A nanobody against a nuclear transport factor 2 family protein

The starting design is a 121-residue nanobody that sits against a nuclear transport factor 2 family protein, mainly through its third complementarity-determining loop, CDR3. All structures and outcomes here are computed predictions, with no affinity measurements behind them.

Target sequence: MNSSPNELKLTIPTGCDNAPRKQIIIDFTVAILTRQNEVINEYADESIIWFQLKDNTKLEGRNALISTLYKEDREIASALEIYQVITHGKFASINGLMLLANGLKIDFCDVYIFSSAAKSGKIKEIKSYRI

Starting nanobody: EVQLVESGGRLVRTGGSLRLSCAASGRTSSTKTMGWFRQAPGKEREVVAAIRLKSGSTWHADFVKGRFTISRDNAKNTVYLQMNSLKPEDTAVYYCAATKYFVLTGNPDYWGQGTQVTVSS

Numbering runs sequentially along each chain and follows no antibody scheme. In CDR3, Lys100 forms a salt bridge with target Asp17, while Tyr101, Phe102 and Val103 lie against a largely helical surface around target Asp27. In CDR2, Arg52, Ser55 and Ser57 converge on target Glu38, and Trp59 rests on the target's N-terminal loop. Lys32 of CDR1 pairs with target Asp27. Each variant is compared with the parent sequence, meaning the best design up to that point.

Arginine in place of Lys100 is predicted to be tolerated. The arginine keeps the salt bridge to target Asp17 and packs against that residue, giving up target Gln23. Either positive side chain seems to serve, and the parent keeps lysine.

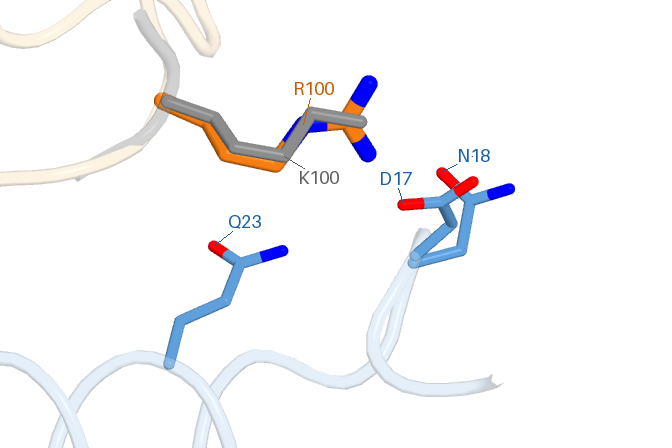
Arginine (orange) in place of Lys100 (gray), with target Asp17, Asn18 and Gln23 in blue. Dashes in these pictures mark polar contacts in a single prediction; the description keeps to bonds found in a majority of the models.

With leucine in place of Trp59, the nanobody is predicted to bind worse. The broad tryptophan ring lies on target Ser4 and Asn6, whereas leucine only grazes target Pro5 and Gln36. Binder Thr105 also leaves target Asn6. Reduced packing on the N-terminal loop may be the cost in this parent, and tryptophan stays.

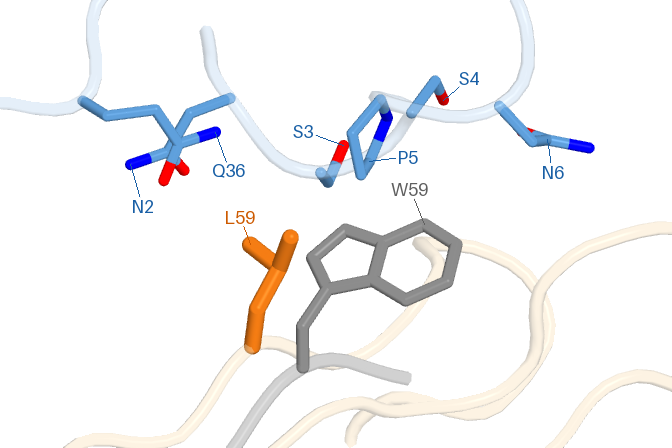
Leucine in place of Trp59, near target Ser4, Pro5, Asn6 and Gln36.

Lysine in place of Phe102 is expected to enhance affinity. Phenylalanine lies against target Asp27 and Val39. Lysine keeps the backbone hydrogen bond to Asp27 and adds a salt bridge to target Glu42 and a hydrogen bond to target Tyr43, so a flexible amine plausibly suits this acidic patch. The nanobody shifts, and its Lys32 trades target Asp27 and Tyr43 for Gln23. This variant becomes the parent sequence.

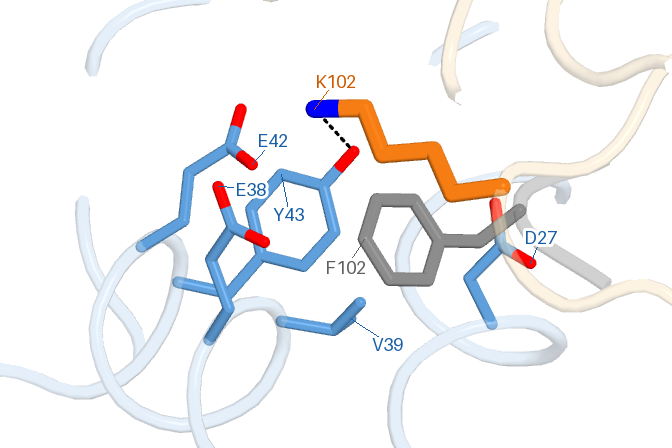
Lysine in place of Phe102, with target Asp27, Val39, Glu42 and Tyr43.

Valine in place of Ser55 leaves predicted binding about the same. In the shifted pose, either side chain at this CDR2 position only brushes target Glu38, so there is probably little to lose with the hydroxyl. Serine is retained.

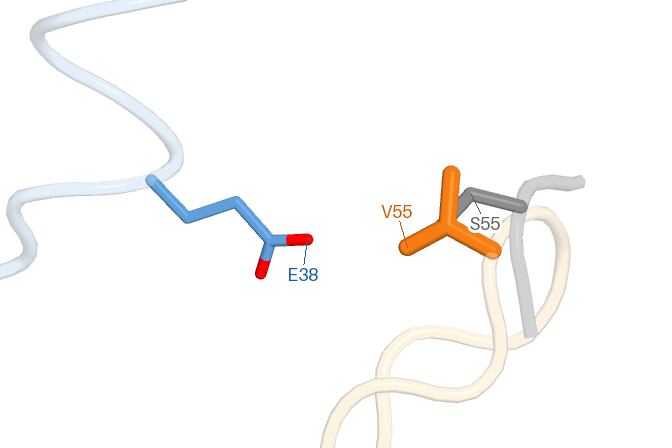
Valine in place of Ser55, beside target Glu38.

With tyrosine in place of Lys102, the modelled interface deteriorates. The ring contacts target Asp27, Val39, Glu42 and Tyr43, but the salt bridge to Glu42 becomes a hydrogen bond and the bond to Tyr43 disappears. Extra packing apparently cannot replace the charged amine, so lysine stays.

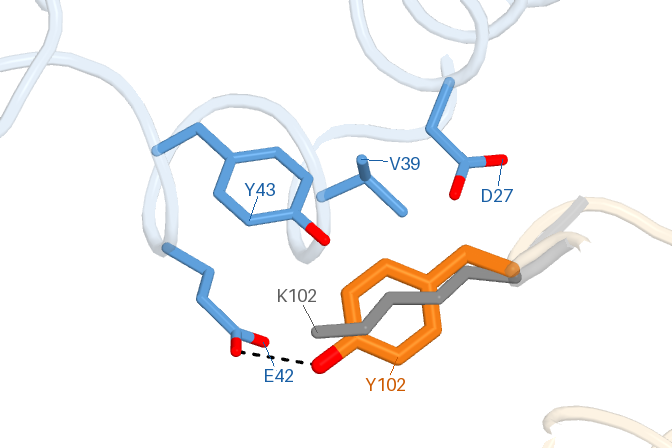
Tyrosine in place of Lys102, with target Asp27, Val39, Glu42 and Tyr43.

Methionine in place of Tyr101 is predicted to be tolerated. Tyrosine spans target Ile12, Gln23, Ile26 and Asp27, while methionine reaches target Leu10 and Asp27. New packing by binder Ser57 and Val103 may offset the missing ring. The mutation is not carried forward.

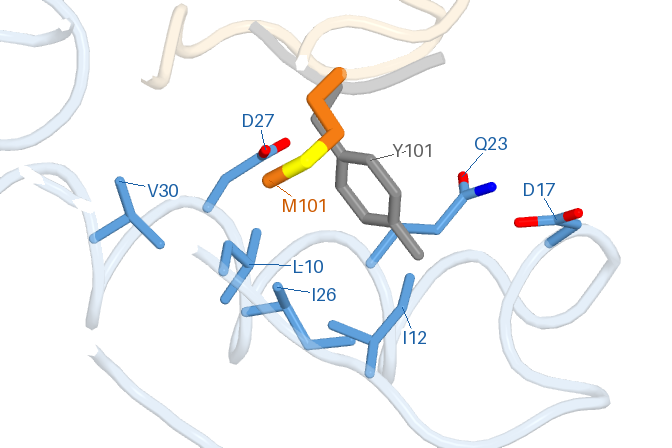
Methionine in place of Tyr101, among target Leu10, Ile12, Gln23, Ile26 and Asp27.

Lysine in place of the binder's Arg27 has no appreciable effect on expected affinity. Neither residue makes a lasting contact with the target from this CDR1 position, and the parent is unchanged.

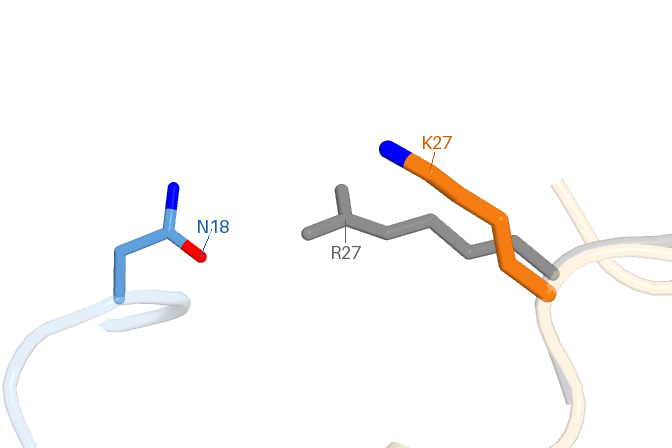
Lysine in place of Arg27, with target Asn18.

Leucine in place of Val103 is predicted to be severely damaging. Valine nestles among target Pro5, Val30, Ala31 and Gln36. Leucine keeps most of these neighbours and the backbone hydrogen bond to target Asp27, exchanging Pro5 for Val39. The contacts alone do not explain so large a loss, though the site may be too snug for a longer side chain. Valine stays.

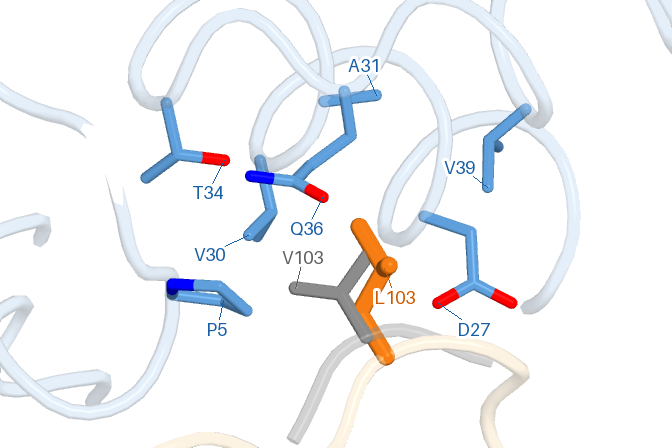
Leucine in place of Val103, among target Pro5, Val30, Ala31, Gln36 and Val39.

Arginine in place of Lys102 makes the nanobody far less likely to bind, by the model. The salt bridge to target Glu42 survives, but the packing on Glu42 and Tyr43 and the hydrogen bond to Tyr43 do not. Charge alone therefore seems insufficient, and the broad guanidinium group may fit poorly where a slender lysine fits well. The parent keeps lysine.

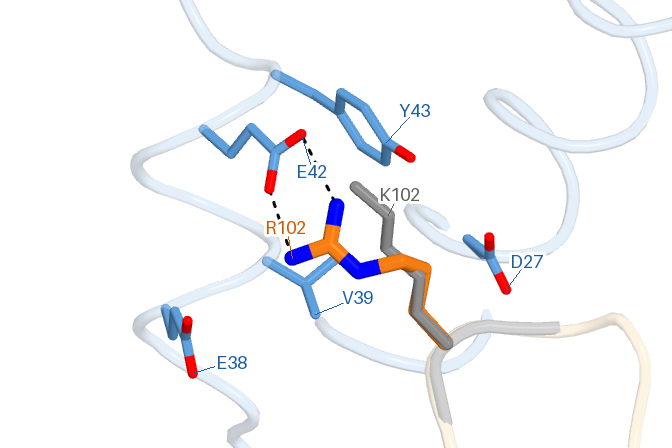
Arginine in place of Lys102, with target Asp27, Glu42 and Tyr43.

Serine in place of Thr99 is predicted to be advantageous. Neither residue steadily touches the target, but further along CDR3, Tyr101 gains a hydrogen bond to target Asp17, Val103 packs against target Asp27, and Leu104 gains a backbone hydrogen bond to target Gln36. Removing a methyl group near the base of the loop may let it settle more closely. The mutation joins the parent sequence.

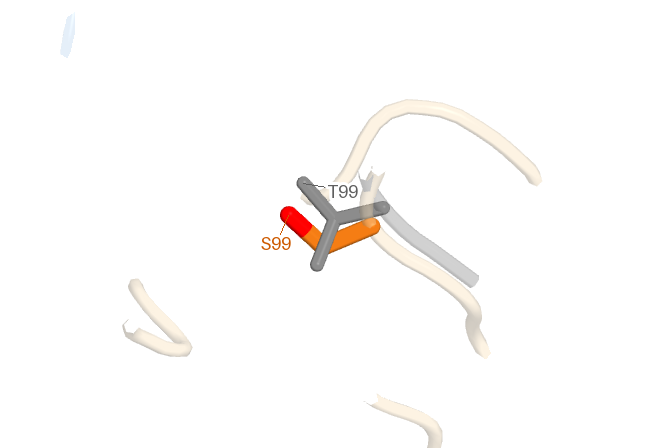
Serine in place of Thr99, with no target residue near enough to be drawn.

Glutamine in place of Thr105 is expected to reduce affinity. Locally it adds contacts, keeping target Leu10, reaching Val30 and hydrogen bonding to Gln36. However, the nanobody moves, and its Ser57, Leu104 and Gly106 lose hydrogen bonds to target Glu38, Gln36 and Leu8, respectively. Those combined losses probably outweigh the local gain, and threonine is retained.

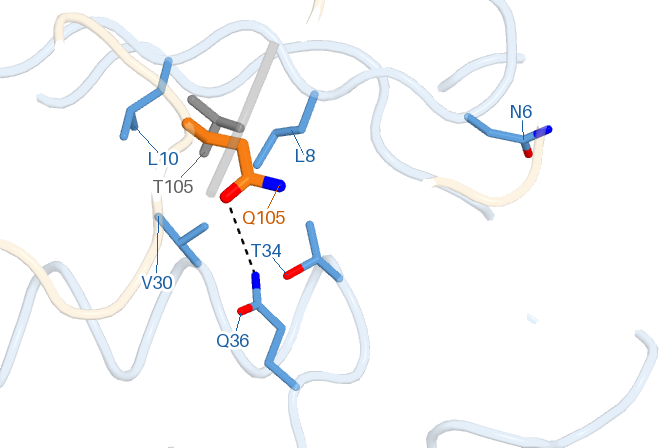
Glutamine in place of Thr105, near target Leu8, Leu10, Val30 and Gln36.

Asparagine in place of Gly106 is neutral, by the model. It preserves the main-chain pairing with target Leu8, extends it to Pro5, and lies against Asn6, Leu8 and Lys9. Why these additions bring no benefit is unclear, and glycine stays.

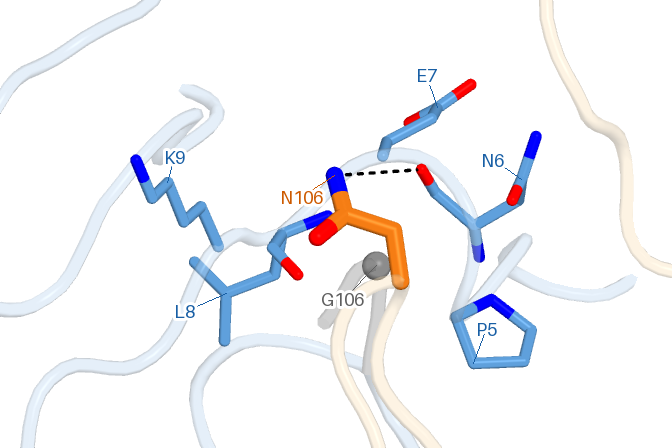
Asparagine in place of Gly106, alongside target Pro5 through Lys9.

With isoleucine in place of Leu104, the modelled interface improves. The backbone hydrogen bond to target Gln36 persists, and the side chain now rests on target Asn6. Isoleucine branches closer to the backbone, which may both steady CDR3 and present a surface to the target's N-terminal loop. This variant is the new parent.

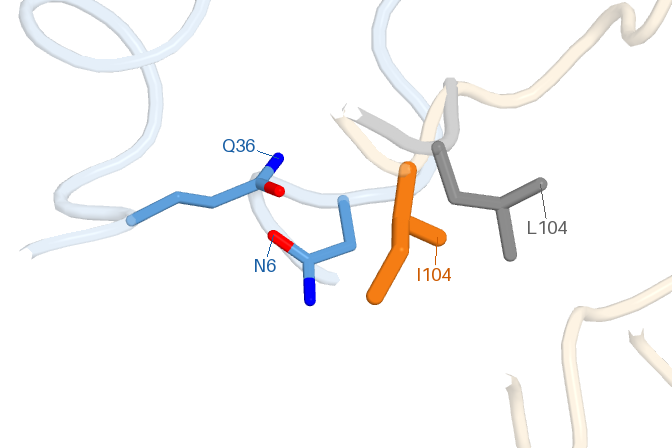
Isoleucine in place of Leu104, with target Asn6 and Gln36.

The variant with tyrosine in place of Val103 is predicted to bind much worse. The ring reaches target Leu10 but abandons Ala31, Gln36 and Val39, and binder Ile104 loses its hydrogen bond to target Gln36. Together with the leucine result, this suggests a site sized for valine, which the parent keeps.

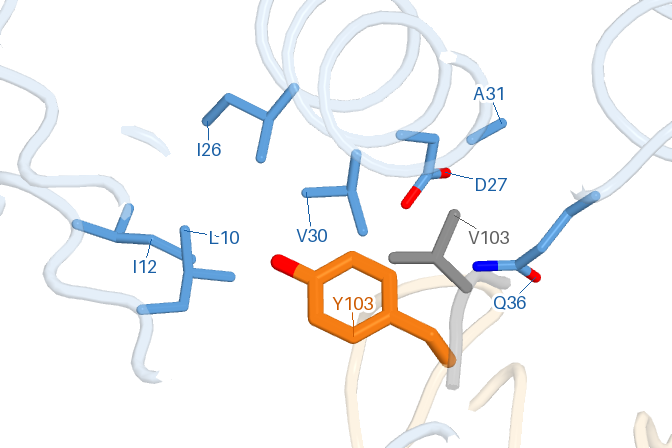
Tyrosine in place of Val103, among target Leu10, Asp27, Val30, Ala31 and Gln36.

Leucine in place of Arg52 is predicted to be damaging. From CDR2, arginine forms a salt bridge with target Glu38 and a hydrogen bond with target Gln36. The shorter, nonpolar leucine can make neither and scarcely reaches Glu38, which likely accounts for the result. Arginine stays.

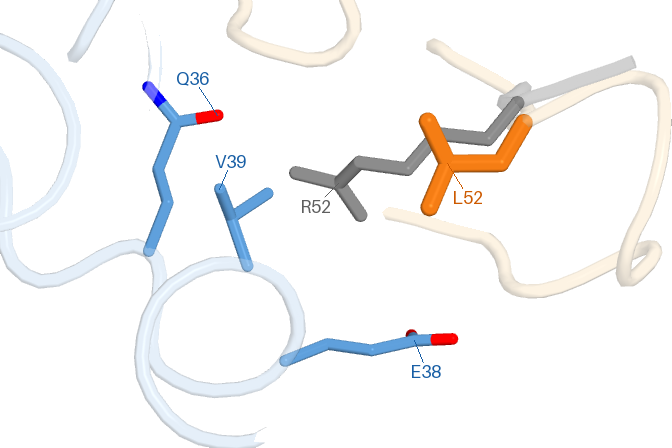
Leucine in place of Arg52, near target Gln36, Glu38 and Val39.

Threonine in place of Asn107 leaves expected affinity essentially unchanged. Asparagine lies on target Lys9 and Leu10 and hydrogen bonds to the Leu10 backbone, whereas threonine only skims Leu10. Binder Lys102 and Gly106 lose hydrogen bonds too, but the framework residue Val47 gains contacts with target Pro5 and Asn6, perhaps compensating. The mutation is not adopted.

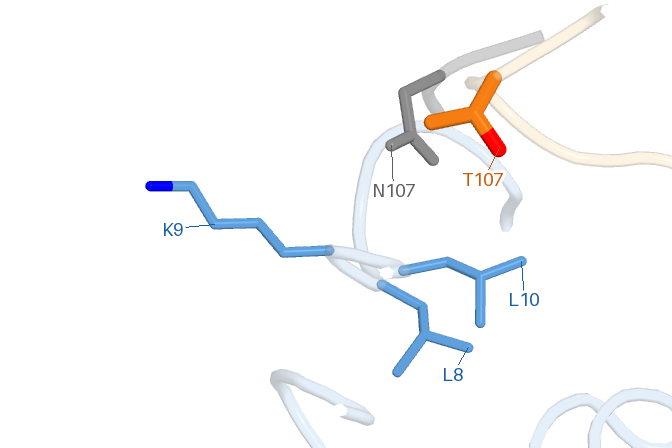
Threonine in place of Asn107, beside target Leu8, Lys9 and Leu10.

Methionine in place of Tyr101, made this time in the parent carrying Ser99 and Ile104, is expected to reduce affinity. Methionine touches only target Leu10 and Ile12, and binder Thr105 and Gly106 also lose contacts. Tyrosine now has a hydrogen bond to target Asp17 that it lacked when this mutation was tolerated, so there may be more to lose. Tyrosine is retained.

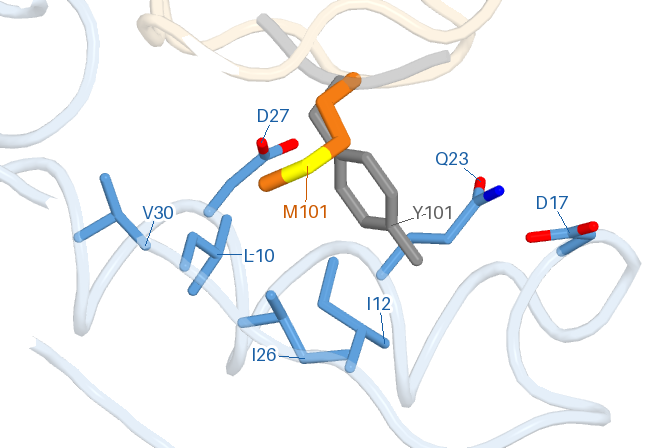
Methionine in place of Tyr101, with target Leu10, Ile12, Asp17, Gln23 and Asp27.

Serine in place of Trp59 is predicted to be tolerated. Contact moves from target Asn6 to Pro5, and the parent is unchanged. Since leucine was damaging in an earlier parent, either the ring matters less in the present pose or a small polar residue suits this spot better than leucine does.

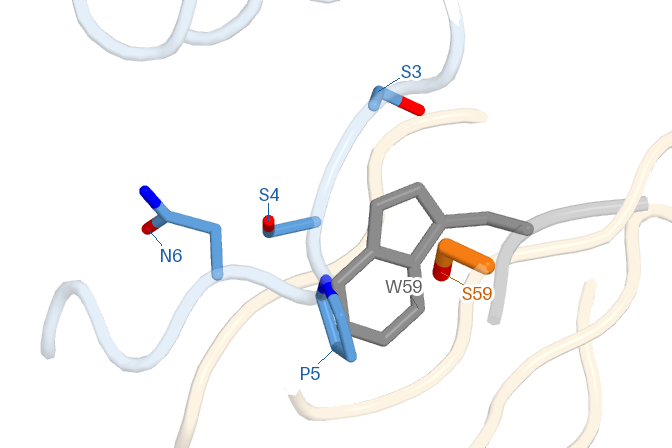
Serine in place of Trp59, near target Ser3, Ser4, Pro5 and Asn6.

The best design overall carries serine in place of Thr99, lysine in place of Phe102 and isoleucine in place of Leu104. It is predicted to bind far better than the starting nanobody, and its interface is modelled with confidence.

Final nanobody: EVQLVESGGRLVRTGGSLRLSCAASGRTSSTKTMGWFRQAPGKEREVVAAIRLKSGSTWHADFVKGRFTISRDNAKNTVYLQMNSLKPEDTAVYYCAASKYKVITGNPDYWGQGTQVTVSS

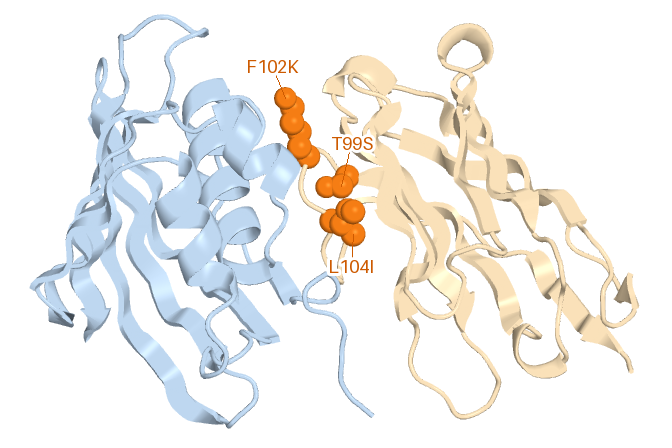
The final complex, with the target in pale blue, the nanobody in pale orange and the side chains that differ from the start as orange spheres.

Against this target, the predictions favor a CDR3 that matches both the charge and the shape of an acidic, largely helical surface. Binder position 100 takes lysine or arginine opposite target Asp17. Position 101 is best served by tyrosine, which combines broad packing with a hydrogen bond to the same aspartate. Position 102 prefers lysine specifically, facing target Glu42 and Tyr43, and position 103 prefers a compact valine against target Val30 and Ala31. Serine at 99 and isoleucine at 104 appear to help seat the loop, while binder residues 105 to 107 follow the target's N-terminal segment. Outside CDR3, Arg52 supplies a positive partner for target Glu38.

The predictions disfavor larger side chains at binder position 103, arginine or an aromatic ring at 102, glutamine at 105 and leucine at 52. Positions 27, 55, 106 and 107 accept the substitutions tried, and position 59 gives mixed results. Added contacts do not reliably improve predicted binding, and a mutation tolerated in one parent sequence needs checking again once its neighbours change.